Designing a minibinder against 6-carboxy-5,6,7,8-tetrahydropterin synthase

The binder covers a patch of 6-carboxy-5,6,7,8-tetrahydropterin synthase made of short stretches of helix, strand and loop. Leucines, methionines and a phenylalanine make much of this surface oily, with histidines and a lysine among their polar neighbors.

Target sequence: MRFRSTKTYGHDIGLSCCFRQWRSTSHCKFLHGYALAVHLEFEADDLDARSWVMDFGSLKPVRRWLEQTFDHKTLVAADDPLLSQMQAMDELGLIQLVVLPRVSCEAFADHIFAWVSGWLADQSLSPRIQLAEVHVREHGANAAKALA

Starting binder, 94 residues: MSDDDEDLEFVLRVVEGLSSPENQKRLAAAFKKATKGNDRRRFRLQTFIVSLFLFAATGADEETAREFLSHYSRSELREGMRFLRENFRRILGQ

The predicted pose of the binder on its target:
Amino acid sequence: MRFRSTKTYGHDIGLSCCFRQWRSTSHCKFLHGYALAVHLEFEADDLDARSWVMDFGSLKPVRRWLEQTFDHKTLVAADDPLLSQMQAMDELGLIQLVVLPRVSCEAFADHIFAWVSGWLADQSLSPRIQLAEVHVREHGANAAKALA
Amino acid sequence: MSDDDEDLEFVLRVVEGLSSPENQKRLAAAFKKATKGNDRRRFRLQTFIVSLFLFAATGADEETAREFLSHYSRSELREGMRFLRENFRRILGQ
Repeated sequence: MRFRSTKTYGHDIGLSCCFRQWRSTSHCKFLHGYALAVHLEFEADDLDARSWVMDFGSLKPVRRWLEQTFDHKTLVAADDPLLSQMQAMDELGLIQLVVLPRVSCEAFADHIFAWVSGWLADQSLSPRIQLAEVHVREHGANAAKALA
Repeated sequence: MSDDDEDLEFVLRVVEGLSSPENQKRLAAAFKKATKGNDRRRFRLQTFIVSLFLFAATGADEETAREFLSHYSRSELREGMRFLRENFRRILGQ
């Protein structure tokens, strides 16, 4: 018997960011504003004494990390040829820059999966509680998942 | 001249001026002043302004400028253009 509990950081939280895919030949080569929605699925084979997979109240550090990484941030790939211009804009206070190895809906899902899984281990919540899925939606039409 | 053509010509002038580090500093100062105490407005304008910098860095021609202007919603564009027009002389050191 397996149970899943879900946590959604939707439009009401408002992880507003911007990024571009510099390798694109389309409109994606320009910076676009996004409101990311993040959906996490946690899994356990049993329920605890309170009949929970996990205490949702314990997820405040996860929300804080999501906000520190994405909210009101300009995300740039480490290999973007305009990285130095973006760094200059950050120094001027025009943006709050976050440099990531890759920028895409899939890359964000992968990045979130890795961080949350590490956090579960740091809290001694894994292996009983494991992250089964991260779902990132960048707009109403487009989303990506990272799966265990 | 249509309002879209006036916006295009104006954006091209601003982008040309942004090759100057002094004008970049003036833009940053104007932006911080205009958005003080309003985080939501700051993020909306920030996206527009950063795109101008990146557009200027990749070359400023009319076709690319049209693409840039077509990317934003009407309300985003109106807000961004209002900011630029209100701060134009300050940004360009005039």

The binder's third helix lies across the target's Cys17, Leu31, Leu82 and Met89. Its second helix meets target Leu94, and its fourth reaches Lys29 and Phe30. All structures and binding effects here are computed, and none has been tested by experiment. Each variant is built on the working design, meaning the best one so far, and compared with it.

1. The variant puts leucine in place of Ile49, a third-helix binder residue that grazes target Leu94. The swap is predicted to preserve affinity. Leucine makes no lasting target contact, so that light touch probably matters little. Ile49 stays.

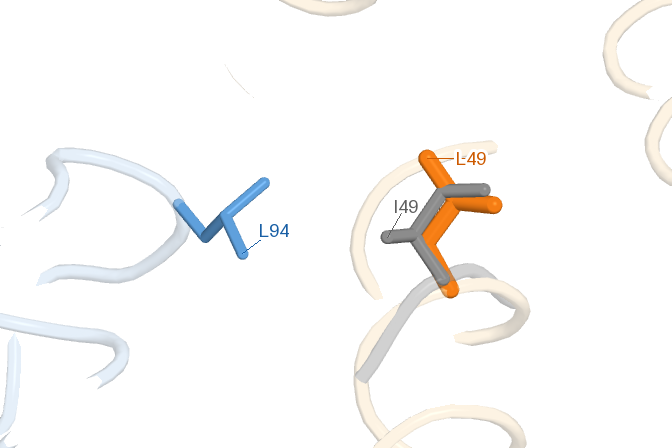
Leucine in place of Ile49 near target Leu94, with the old side chain gray, the new one orange and target residues blue, as in all the close-ups. Each close-up shows one of several predicted models, with close polar atoms joined by dashes; the text counts only contacts that most of the models share.

2. Valine goes in place of the binder's Phe53, which rests against target Met89 and Leu94 from the third helix. Predicted binding rises. Valine keeps only the Met89 contact, which suggests that a compact hydrophobic group fits here more comfortably than a ring. Val53 joins the working design.

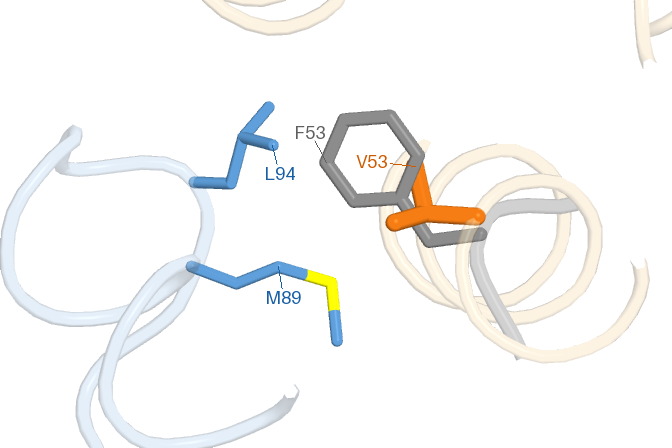
Valine in place of Phe53, with target Met89 and Leu94.

3. Three binder swaps come together: serine in place of Ala57, histidine in place of Glu67 and phenylalanine in place of His71. Ala57 lies against target Gln85, Glu67 touches Phe30 and forms a salt bridge with Lys29, and His71 meets His32. The modeled binder ends up binding worse. Ser57 only brushes Gln85, His67 keeps Phe30 but loses the salt bridge, and Phe71 shifts to His27 and Phe30. Any of these could contribute, and none is kept.

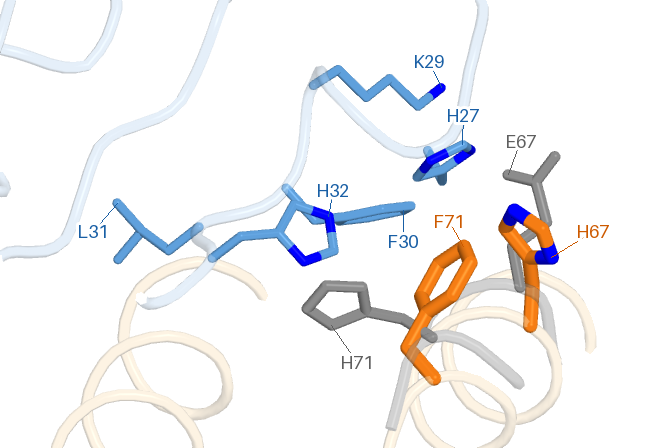
Phenylalanine in place of His71 and histidine in place of Glu67, with target His27, Lys29, Phe30, Leu31 and His32.

4. Glutamate goes in place of the binder's Lys32, which hydrogen-bonds from the second helix to the backbone of target Leu92 and touches Gly93. The predicted consequence is preserved binding. Glutamate has no steady partner, but binder Arg42 gains a hydrogen bond to the Gly93 backbone, perhaps compensating. Lys32 stays.

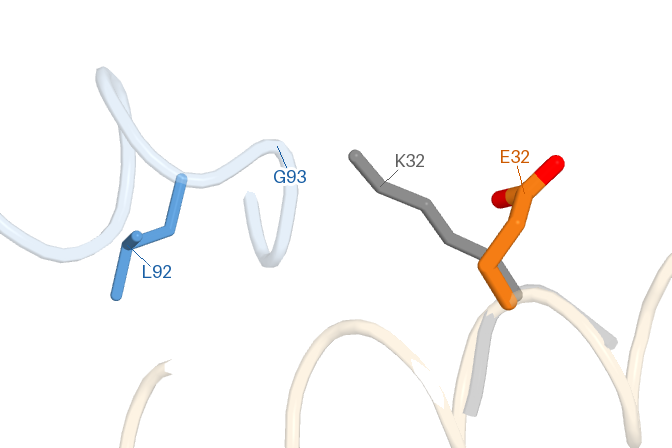
Glutamate in place of Lys32, with target Leu92 and Gly93.

5. This variant has aspartate in place of Ile49, the binder residue skimming target Leu94. Against the working design, it is predicted to bind far more weakly. Aspartate makes no steady contact, but neither does leucine in variant 1. The likelier costs are a charge beside an oily patch and aspartate's poor fit in helices. The swap is dropped.

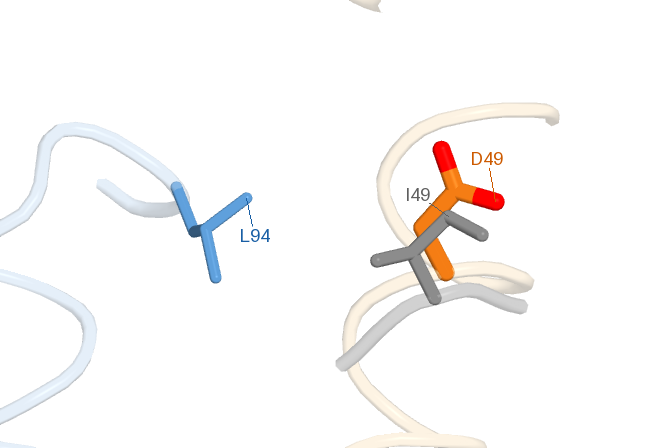
Aspartate in place of Ile49, near target Leu94.

6. The binder takes serine in place of Ala28, arginine in place of Phe43 and isoleucine in place of Ser51. Ala28 touches target Leu94, Phe43 covers Ser16, Cys17 and His72, and Ser51 just reaches Leu31. The trio is predicted to reduce affinity sharply. The model cannot place this binder reliably, so its contacts are unknown. Trading a well-packed ring for a charge is a plausible cause, though the swaps cannot be separated. All are discarded.

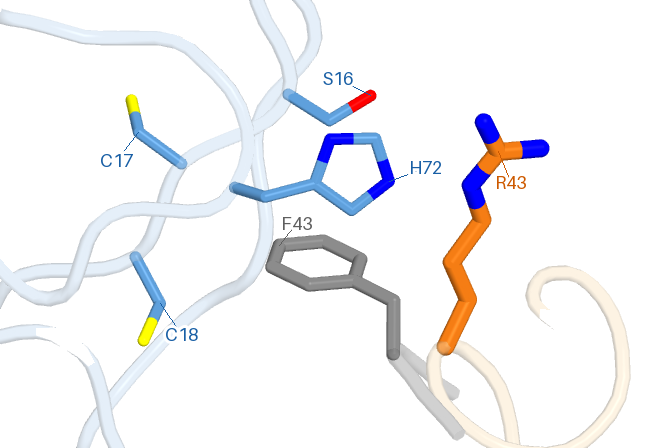
Arginine in place of Phe43, with the variant laid onto the earlier design's pose beside target Ser16, Cys17, Cys18 and His72.

7. Methionine goes in place of Phe68, on the binder's fourth helix and in faint contact with target Phe30. Computed binding stays level. The flexible methionine settles against Phe30, but closer contact apparently adds little by itself. The working design is unchanged.

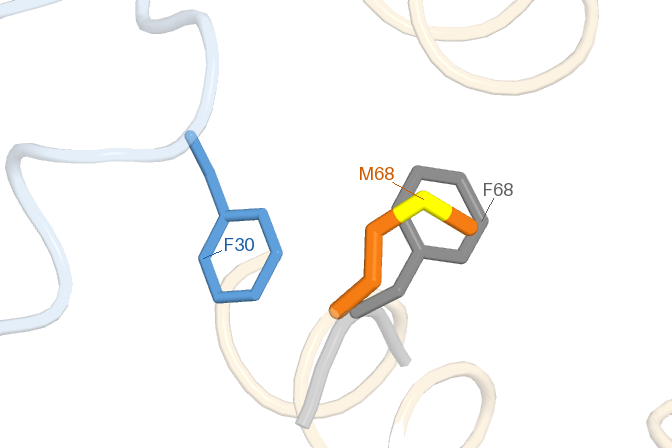
Methionine in place of Phe68, with target Phe30.

8. Phenylalanine goes in place of Gln24, on the binder's second helix at the fringe of target Leu92. The binder is expected to end up binding worse. The ring reaches Ala88, Met89 and Leu92, while binder Ala28 moves from Leu94 to Leu92. Binder Gln46 also stops packing against Leu94, and Ile49 starts. The added bulk may nudge the helices into a poorer fit, so Gln24 remains.

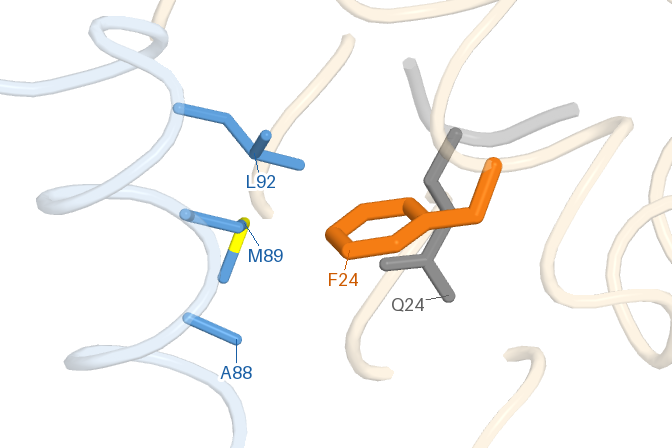
Phenylalanine in place of Gln24, with target Ala88, Met89 and Leu92.

9. Tyrosine goes in place of the binder's Val53, which sits against target Met89. The modeled consequence is weakened binding. Tyrosine touches both Met89 and Gln85, yet it trails valine, as phenylalanine does. Aromatic rings seem too bulky for this spot, and Val53 stays.

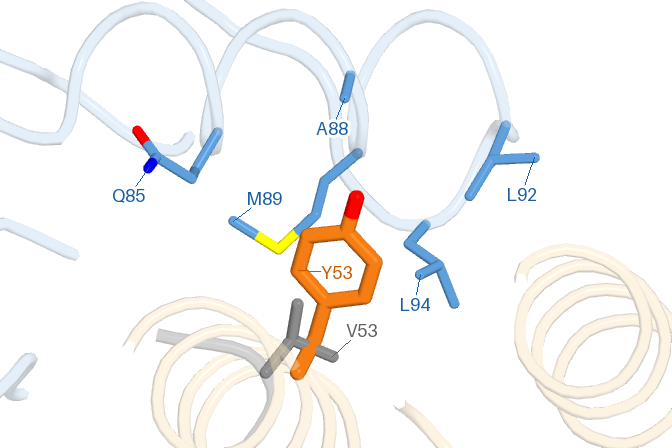
Tyrosine in place of Val53, with target Gln85, Ala88, Met89, Leu92 and Leu94.

10. Asparagine goes in place of Ser51, on the binder's third helix and barely within reach of target Leu31. This variant is predicted to bind tighter than the working design. Asparagine lies against Phe30 and Leu31 and hydrogen-bonds to the Leu31 backbone. Nearby contacts shift too, with binder Phe43 trading His72 for Gly33. The longer side chain probably helps by reaching a backbone group that serine misses. Asn51 is carried forward.

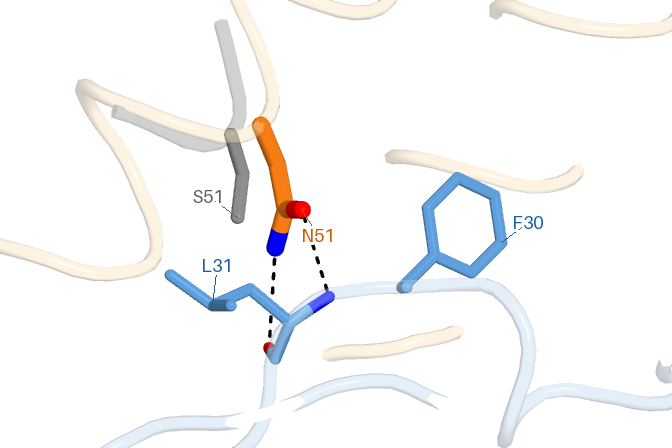
Asparagine in place of Ser51, with target Phe30 and Leu31.

11. Methionine goes in place of the binder's Glu67, which pairs with target Lys29 and touches Phe30. The swap is predicted to preserve affinity. Methionine lies along His27, Lys29 and Phe30, while binder Leu54 gains contact with Leu31 and Phe68 with Phe30. Packing can apparently stand in for the salt bridge. Glu67 stays.

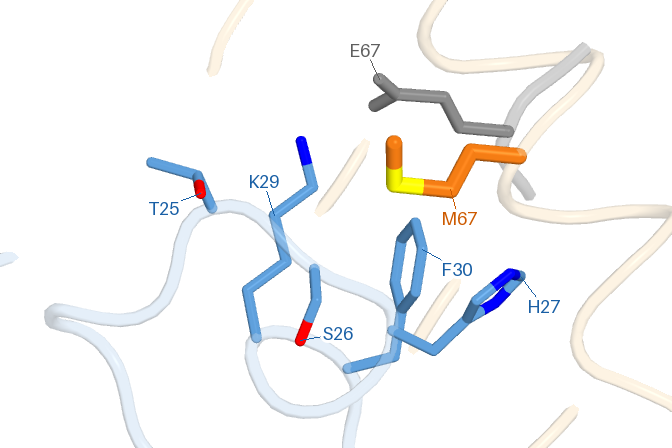
Methionine in place of Glu67, with target Thr25, Ser26, His27, Lys29 and Phe30.

12. The binder receives proline in place of Phe31, serine in place of Asp39 and glycine in place of Arg42. Phe31 leans on target Leu94, Asp39 has no steady partner, and Arg42 grazes His72. Predicted binding drops steeply. None of the new residues holds a target contact, and binder Lys32 loses its hydrogen bond to Leu92. Proline and glycine both tend to destabilize helices, which may compound the lost Leu94 packing, though no single swap can be blamed. None is kept.

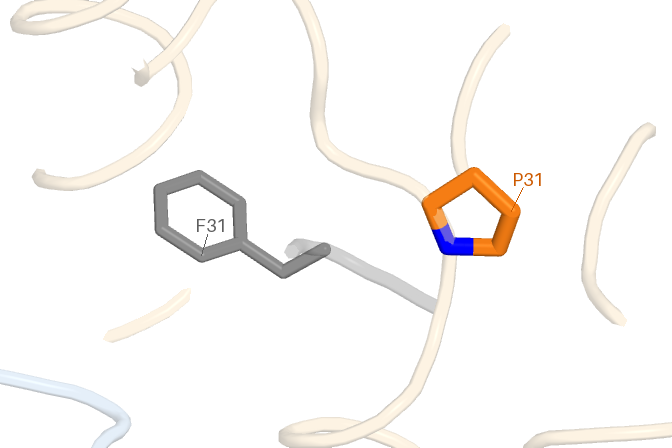
Proline in place of Phe31, with the old binder laid onto the new pose and no target residue close enough to draw.

13. The binder takes tryptophan in place of Phe31, leucine in place of Phe68 and threonine in place of His71. Phe31 rests on target Leu94, Phe68 brushes Phe30, and His71 now touches Phe30 and His32. The modeled binder ends up binding better. Trp31 keeps Leu94, Leu68 packs against Phe30, and Thr71 meets His27, Phe30 and His32. Binder Asp39 gains a hydrogen bond to His72, while Lys32 loses its bond to Leu92. A snugger fit around Phe30 may help, but the credit belongs to the set, and all three are carried forward.

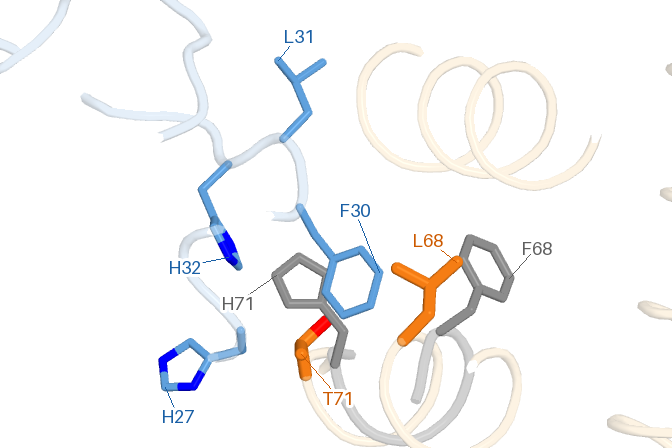
Threonine in place of His71 and leucine in place of Phe68, with target His27, Phe30, Leu31 and His32.

14. Methionine goes in place of Pro21, on the binder's second helix and lightly touching target Leu92. The computed consequence is preserved binding. Methionine makes fuller contact with Leu92, but this edge of the site seems to offer little reward. Pro21 stays.

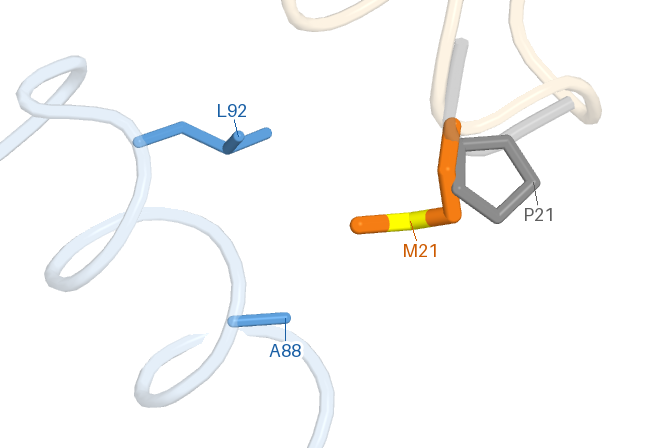
Methionine in place of Pro21, with target Ala88 and Leu92.

15. Aspartate goes in place of Ser20, a binder loop residue with no steady target contact. The variant and the working design are predicted to bind about the same. Aspartate finds no partner either, which probably explains the indifference. Ser20 stays.

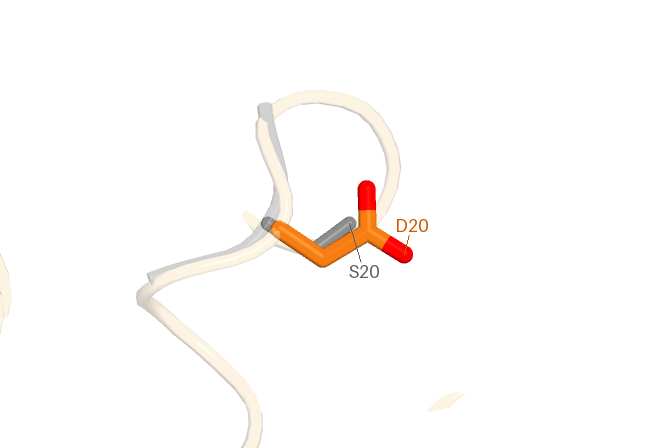
Aspartate in place of Ser20, with no target residue close enough to draw.

The best design overall is variant 13, carrying Trp31, Asn51, Val53, Leu68 and Thr71. It is predicted to bind far better than the starting binder, with a confidently modeled interface.

Final binder: MSDDDEDLEFVLRVVEGLSSPENQKRLAAAWKKATKGNDRRRFRLQTFIVNLVLFAATGADEETARELLSTYSRSELREGMRFLRENFRRILGQ

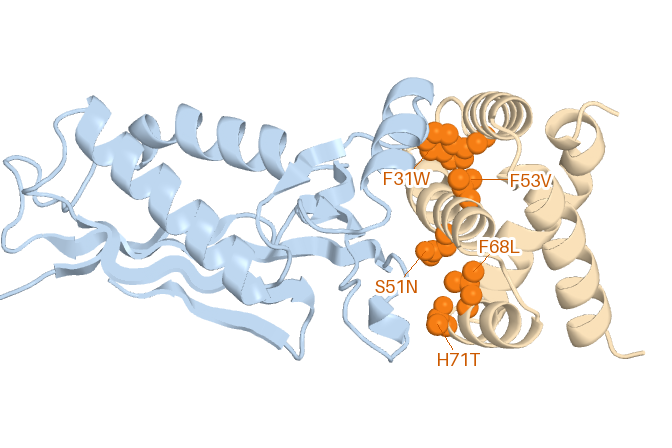
The whole final complex, with the target pale blue, the binder pale orange and the side chains that differ from the start as orange spheres.

For this target, the predictions favor a hydrophobic third helix with a few well-placed polar groups. Binder Phe43 covers the target strand at Ser16 to Cys18, while Val50, Val53 and Leu54 share Met89. Position 53 does best with a compact hydrophobic side chain. Binder Gln46 and Asn51 hydrogen-bond to the target backbone at Leu94 and Leu31, and Asp39 bonds to His72.

On the flanks, the models favor the combination of a large aromatic at binder position 31 against target Leu94 with the modest Leu68 and Thr71 around Phe30. Position 67 accepts glutamate or methionine beside target Lys29. The predictions argue against aromatic rings at 24 and 53 and aspartate at 49. Less certainly, since these come only in groups, they also discourage arginine at 43 and proline or glycine within the contacting helices.